The target is small ribosomal subunit protein uS10, from Theria.

Target sequence: AFKDTGKTPVEPEVAIHRIRITLTSRNVKSLEKVCADLIRGAKEKNLKVKGPVRMPTKTLRITTRKPCGEGSKTWDRFQMRIHKRLIDLHSPSEIVKQITSISIEPGVEVEVTIADA

Starting nanobody (both chains numbered sequentially): DVQLVESGGGLVQAGGSLRLSCAASGFFIGFLRLYWGRQAPGKGREWVSGISDKGDDTAYASSVKGRFTISRDNAKNTLYLQMNNLKPEDTALYYCAKRSKFDPDDSYWGQGTQVTVSS

Folding the sequences together gives this model.
Amino acid sequence: AFKDTGKTPVEPEVAIHRIRITLTSRNVKSLEKVCADLIRGAKEKNLKVKGPVRMPTKTLRITTRKPCGEGSKTWDRFQMRIHKRLIDLHSPSEIVKQITSISIEPGVEVEVTIADA
Amino acid sequence: DVQLVESGGGLVQAGGSLRLSCAASGFFIGFLRLYWGRQAPGKGREWVSGISDKGDDTAYASSVKGRFTISRDNAKNTLYLQMNNLKPEDTALYYCAKRSKFDPDDSYWGQGTQVTVSS
Repeated sequence: AFKDTGKTPVEPEVAIHRIRITLTSRNVKSLEKVCADLIRGAKEKNLKVKGPVRMPTKTLRITTRKPCGEGSKTWDRFQMRIHKRLIDLHSPSEIVKQITSISIEPGVEVEVTIADA
Repeated sequence: DVQLVESGGGLVQAGGSLRLSCAASGFFIGFLRLYWGRQAPGKGREWVSGISDKGDDTAYASSVKGRFTISRDNAKNTLYLQMNNLKPEDTALYYCAKRSKFDPDDSYWGQGTQVTVSS
């Protein structure tokens, strides 16, 4: 818990959580932009922020049938690179919703997890 | 800890209705697509329905379309499945899931709630 010694003069009903934002995308430029925007927003709200932490890039191999027009039977293998970044911060959930509501692009998937101790 | 806990299952007569709930904890559902799946005895898992993060795009398996309605309440961190006109073939363990759009290895399933439809 973040409760320190001494009583603060303000006793808000807002719970502070350890929050991890996980961002996933196939487009590294979009991912980096969203990360930068989120970190900027967090710093503007005076939040402690760590990251972004780069996860190892995952390569997925996908085998598909390509029925191009006449139903071609050619099997194709595609490599898709999945990029992930982690951002950790201590914040009420409301503020995370505000920060992420303006930063998210359609090609970036966001997961917000709570790691209360 | 990430948890998905389903409830609302039970025994119901054919033609009846049930409403399933899936309560999420440890994460906020408002950013994620969510899904209902089911597994009948002795059969594999079947995708049932999915819903977008905002709730504005829904999809259904053909076997349940028109009878089931997926919905979400992001403020309560809860996913729902309204099941109407239930049939004996709908008998299954129903579970909710979160799955990454991009990384299929990044998924989590609830433990499920049993739905039994008697004829």

All structures and binding effects described here are computed predictions that only experiments could confirm.

## Design 1: F102Y/P104S

The swaps F102Y/P104S were expected to reduce affinity. In the binder's CDR3, F102 had rested against target T24, S25, R26, I82, G107 and E109, and P104 against target L60. Making these nonpolar side chains more polar may have weakened their packing, but the variant could not be placed reliably.

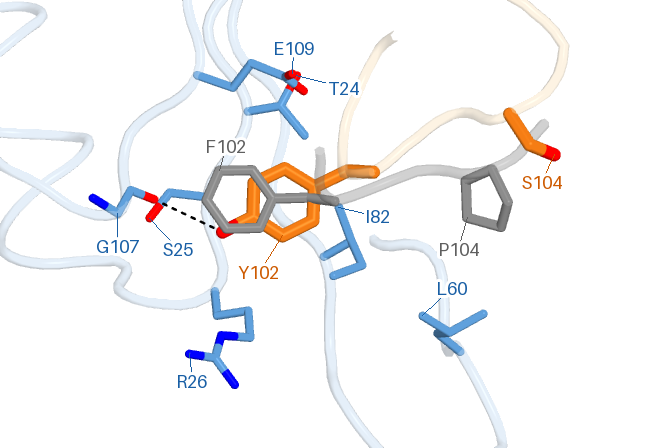
F102Y/P104S, with old side chains gray, new ones orange, and target residues including R26, L60 and I82 blue. These views use one predicted model apiece and draw its polar contacts as dashes; the text follows the consensus of the predictions, so the two can differ.

## Design 2: R99N/P104E/D105S

R99N/P104E/D105S was predicted to destabilize the complex severely. Binder R99 had only grazed target E109, whereas P104 had met target L60 and D105 had formed a salt bridge with target K58. Losing the proline and that bridge was a plausible cause, though no dependable model showed it.

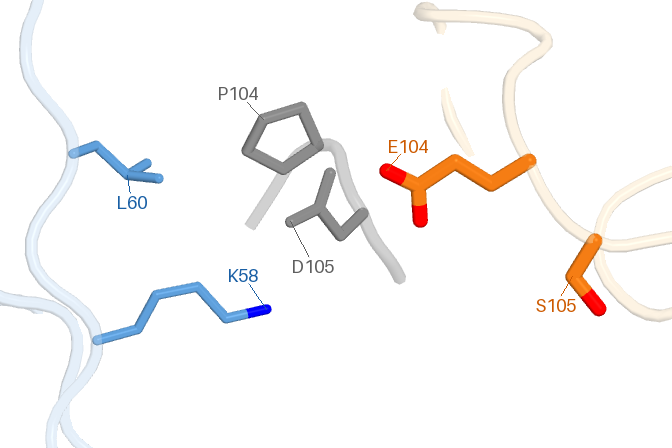
P104E/D105S overlaid on the earlier pose, beside target K58 and L60.

## Design 3: G26V/F102N

G26V/F102N was inferior by the score, and its binding mode was uncertain. In CDR1, G26 had shared a backbone hydrogen bond with target I114. Valine may have constrained that backbone, or the small, polar asparagine may have failed to fill the space left by binder F102.

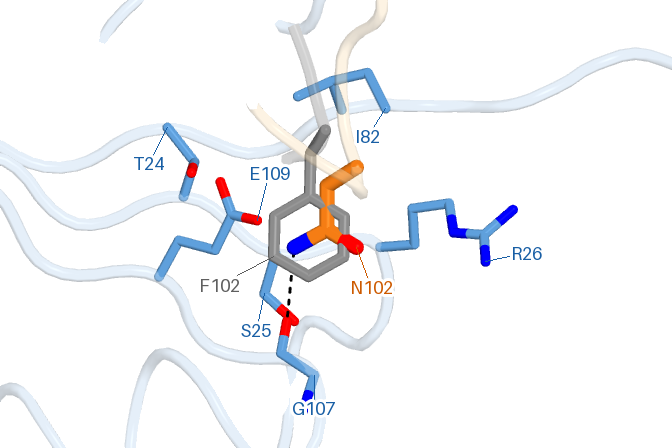
F102N among target T24, R26, I82 and E109.

## Design 4: L32I/F102D

L32I/F102D was expected to hurt badly. Binder L32 had leaned on target E111, and isoleucine kept its hydrophobic character. Aspartate at 102 seemed the likelier problem, replacing a ring with a negative charge near target E109, but the new contacts were unresolved.

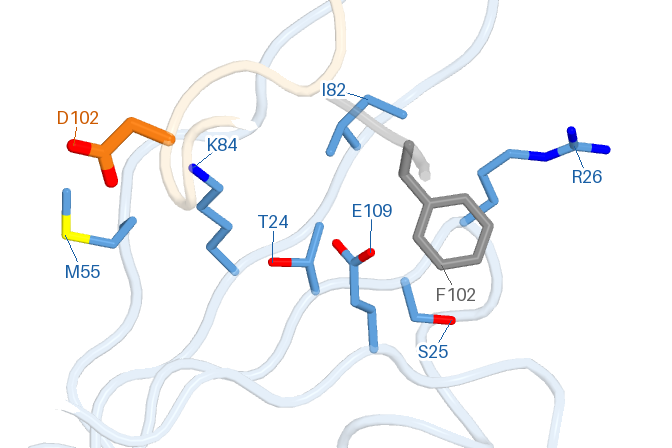
F102D superimposed on the earlier pose, near target R26, I82 and E109.

## Design 5: I29F/K101I

A large loss of affinity was predicted for I29F/K101I. Binder I29 had made no lasting contact, and K101 had bonded to target E109 through its backbone. These contacts did not explain the loss, and the variant had no reliable pose.

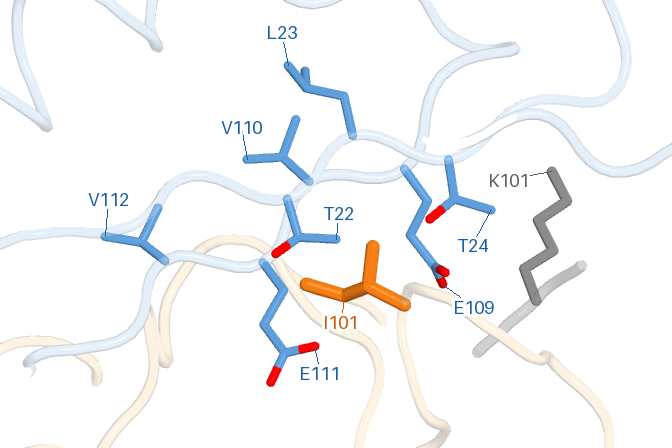
K101I near target T24, E109 and E111.

## Design 6: F28L/G30E

F28L/G30E was predicted to stabilize the complex and became the working design. Binder L28 kept the backbone hydrogen bond to target V112 and the packing against V112 and I114, while trading target S93 for K97. Binder E30 also lay against K97, where glycine had made no steady contact. Elsewhere, binder F27 and D103 stopped packing against target T113 and K84, respectively.

An acidic side chain may suit the neighboring lysine, although no salt bridge appeared and neither swap was tested alone.

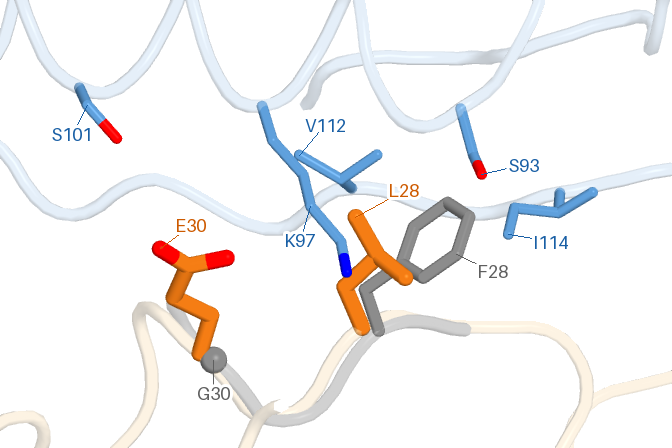
F28L/G30E with target S93, K97, V112 and I114.

## Design 7: F31W/K98R/D103G

By the score, F31W/K98R/D103G was far inferior to the working design. Binder F31 had occupied a patch including target T100, I104, V110 and V112. Salt bridges had joined binder K98 to target E111, and binder D103 to target K58 and K84. Without a trustworthy pose, crowding by tryptophan and loss of the aspartate's charge remained possible explanations.

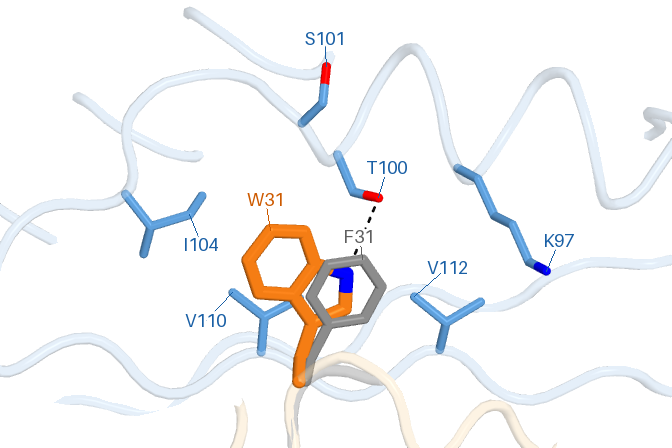
F31W beside target T100, I104, V110 and V112.

## Design 8: S100Y/F102M/D103N

S100Y/F102M/D103N was expected to reduce affinity sharply. It replaced the small serine that had hydrogen-bonded to target E109, removed the ring beside target I82, and neutralized the partner of target K58 and K84. Any of these could have mattered, and the resulting geometry was unclear.

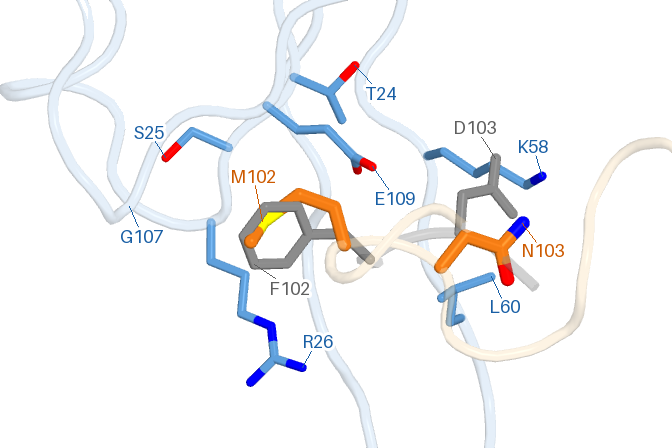
F102M/D103N near target R26, K58 and E109.

## Design 9: E30R/F31S/R99E

E30R/F31S/R99E was predicted to be strongly destabilizing. No convincing pose emerged, but the old contacts suggested two problems. The charge reversals could have set binder R30 against target K97 and binder E99 against target E109, while serine offered little to the hydrophobic patch that binder F31 had covered.

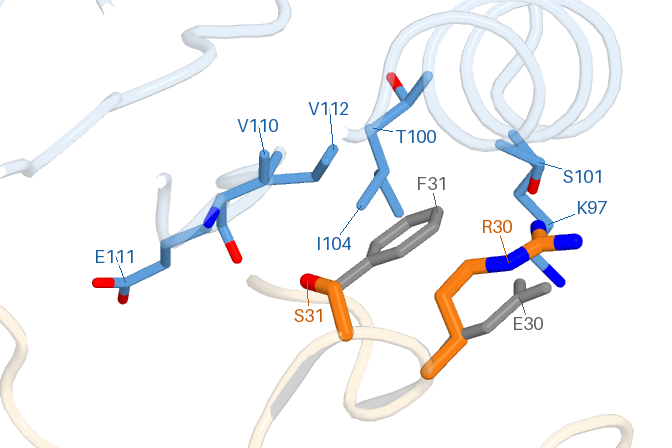
E30R/F31S laid onto the earlier pose, with target K97, T100 and V112.

## Design 10: F102W/D103V

The pair F102W/D103V was expected to hurt greatly. Valine could not preserve the salt bridges to target K58 and K84, and tryptophan may have been too bulky for the site around target T24 and G107. The variant's placement was too uncertain to check this.

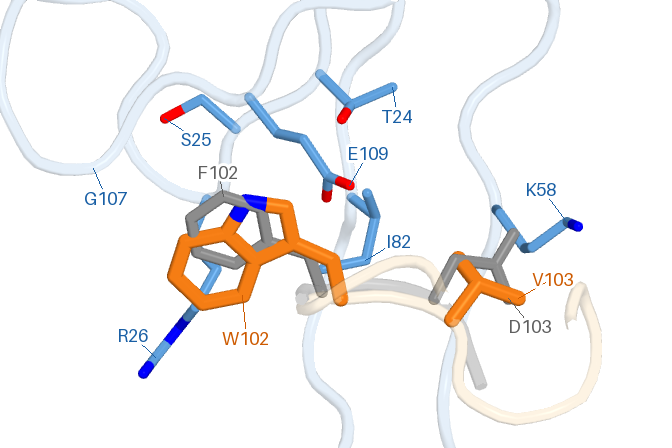
F102W/D103V beside target T24, R26, K58 and I82.

## Design 11: G26H/K101R

G26H/K101R was expected to enhance affinity, and both swaps entered the working design. Binder H26 retained the backbone hydrogen bond with target I114, and R101 the one with target E109. Arginine also preserved a positive charge near that glutamate, but the unchanged contacts left the gain unexplained.

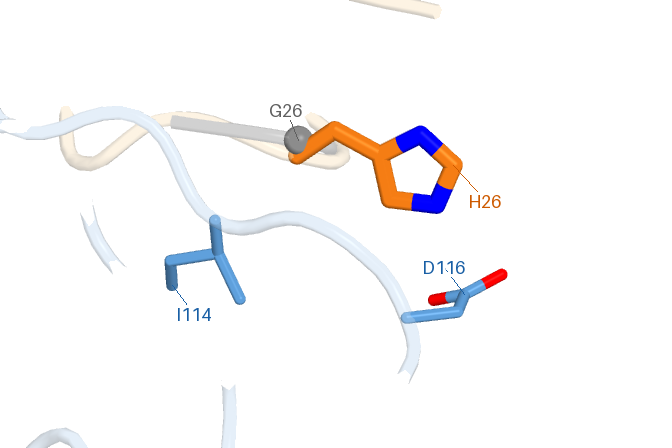
G26H near target I114 and D116.

## Design 12: F31L/F102Y

F31L/F102Y was predicted to destabilize the complex. Binder L31 still reached target T100 and V110 but lost S101, I104 and V112. Binder Y102 kept most of the ring's contacts, losing target S25 and adding a hydrogen bond to the backbone of G107. Reduced packing may have outweighed both that bond and the relief of a like-charge approach between binder D106 and target E111.

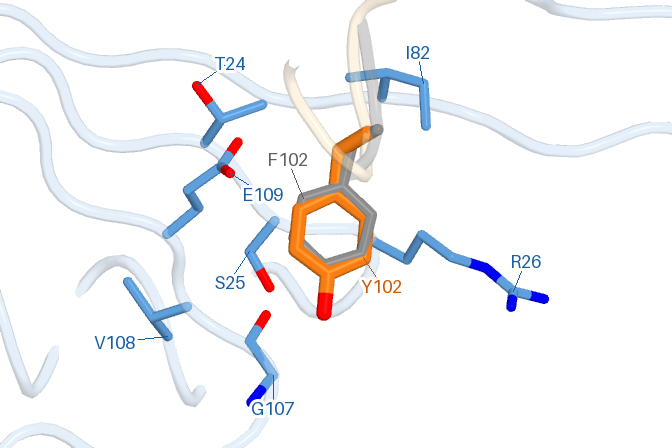
F102Y among target T24, R26, I82 and G107.

## Design 13: H26G/F31L/L32M

H26G/F31L/L32M was superior by the score and was carried forward as the working design. The restored G26 kept its backbone bond to target I114, L31 covered only target T100 and V112, and M32 took over leucine's contact with target E111. Binder D1 gained a backbone hydrogen bond to target I114 and F27 regained target T113, while L28 lost its packing against I114.

The loop may have settled differently along the target strand. Since F31L also appeared in design 12, its value could not be separated from its companions.

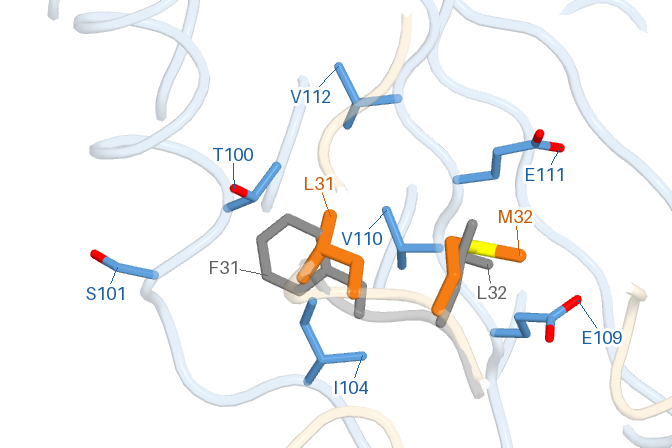
F31L/L32M with target T100, E111 and V112.

## Design 14: R101L/D103S

R101L/D103S was expected to reduce affinity substantially. Binder R101 had by now been hydrogen-bonding to the backbone of target P106 as well as engaging E109, and D103 had bridged target K58 and K84. Removing both charged side chains probably weakened this polar network, though the variant could not be positioned with confidence.

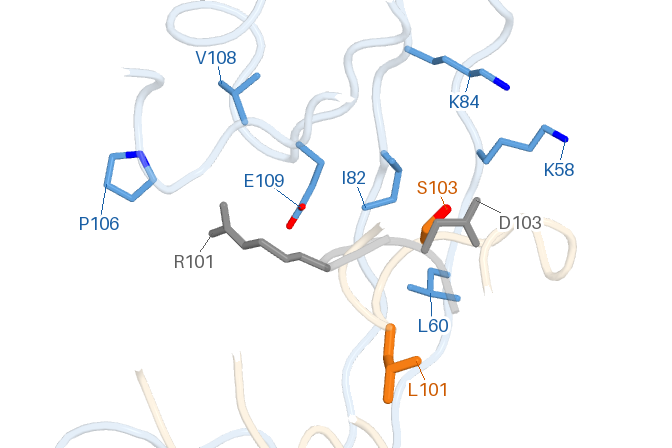
R101L/D103S near target K58, K84, P106 and E109.

## Design 15: G26S/P104V

G26S/P104V was far inferior by the score. Binder S26 maintained the backbone bond to target I114, but V104 lost proline's contact with target L60. Binder D1, F27 and L31 also lost their contacts with target I114, T113 and V112, respectively. Proline's rigidity may have shaped CDR3, although either swap could have contributed.

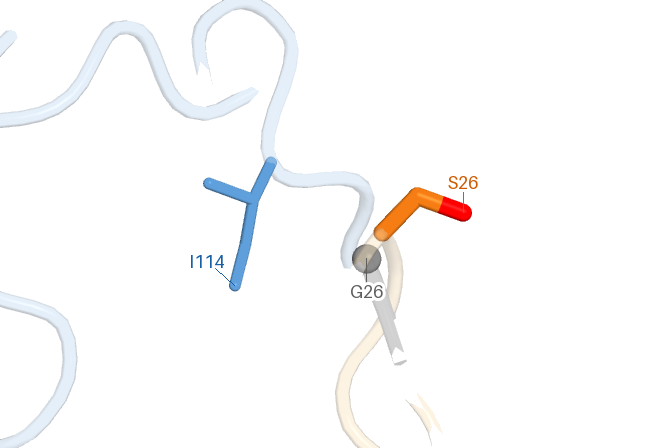
G26S beside target I114.

## Design 16: L28F/F102D/D106F

Severe destabilization was predicted for L28F/F102D/D106F. Binder L28, which had touched target K97 and V112, reverted to phenylalanine. The other swaps put an acid near target E109 and removed a salt bridge to target K84. Those seemed the costlier changes, but no firm pose supported the inference.

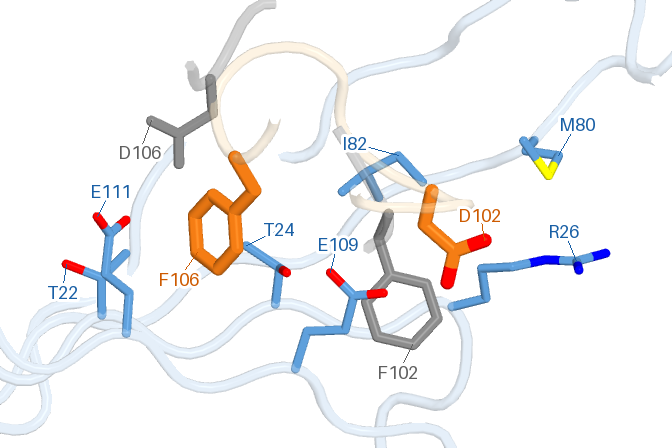
F102D/D106F with target R26, I82, E109 and E111.

## Design 17: R101L/D103E

R101L/D103E was expected to hurt considerably. Binder L101 kept its backbone bond to target E109 but lost the packing there and the bond to target P106. Binder E103 still bridged target K58 and K84, with its packing shifted to K84, while binder D106 lost its bridge to that lysine.

Binder E30 gained a hydrogen bond to target T100, but D1 and L31 lost target I114 and V112, respectively. Preserving the charge at 103 was not enough in this combination.

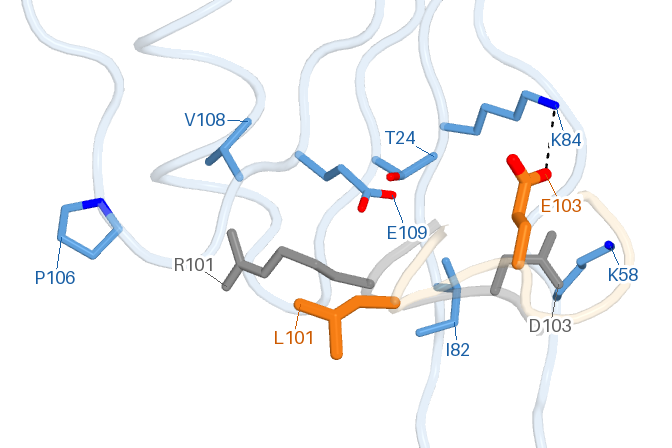
R101L/D103E among target K58, K84, P106 and E109.

## What the predictions favored

Design 13 was the best overall: DVQLVESGGGLVQAGGSLRLSCAASGFLIELMRLYWGRQAPGKGREWVSGISDKGDDTAYASSVKGRFTISRDNAKNTLYLQMNNLKPEDTALYYCAKRSRFDPDDSYWGQGTQVTVSS

It carried F28L/G30E/F31L/L32M/K101R and was far superior to the start by the score, with a moderately confident predicted interface.

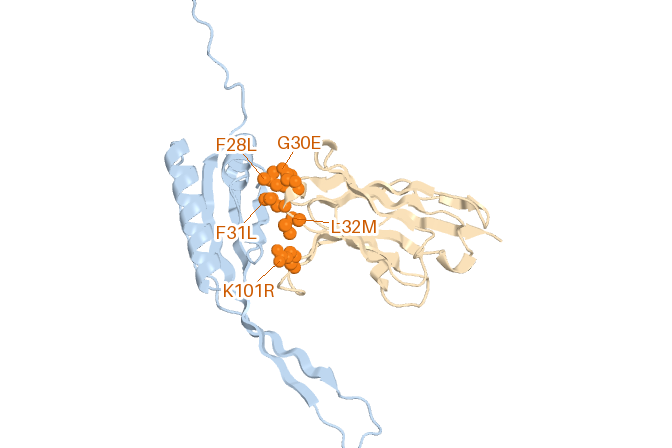
The final complex, with the target pale blue, the binder pale orange, and side chains differing from the start as orange spheres.

The predictions favored a CDR1 lying along the target's E109–I114 strand, with backbone hydrogen bonds from binder 26 and 28 to target I114 and V112. Medium-sized hydrophobic side chains at binder 28, 31 and 32 did best together, alongside glutamate at 30.

In CDR3, they favored phenylalanine at 102, proline at 104 and charges complementary to the target. Binder K98 paired with target E111, S100 and R101 engaged target E109, and D103, D105 and D106 met the target lysines K58 and K84.

Every design that replaced binder F102, D103 or P104, or put a hydrophobic residue at 101, fared worse, as did those with tryptophan or serine at 31. These were the changes the predictions argued against, although swaps always came in groups and none was judged alone.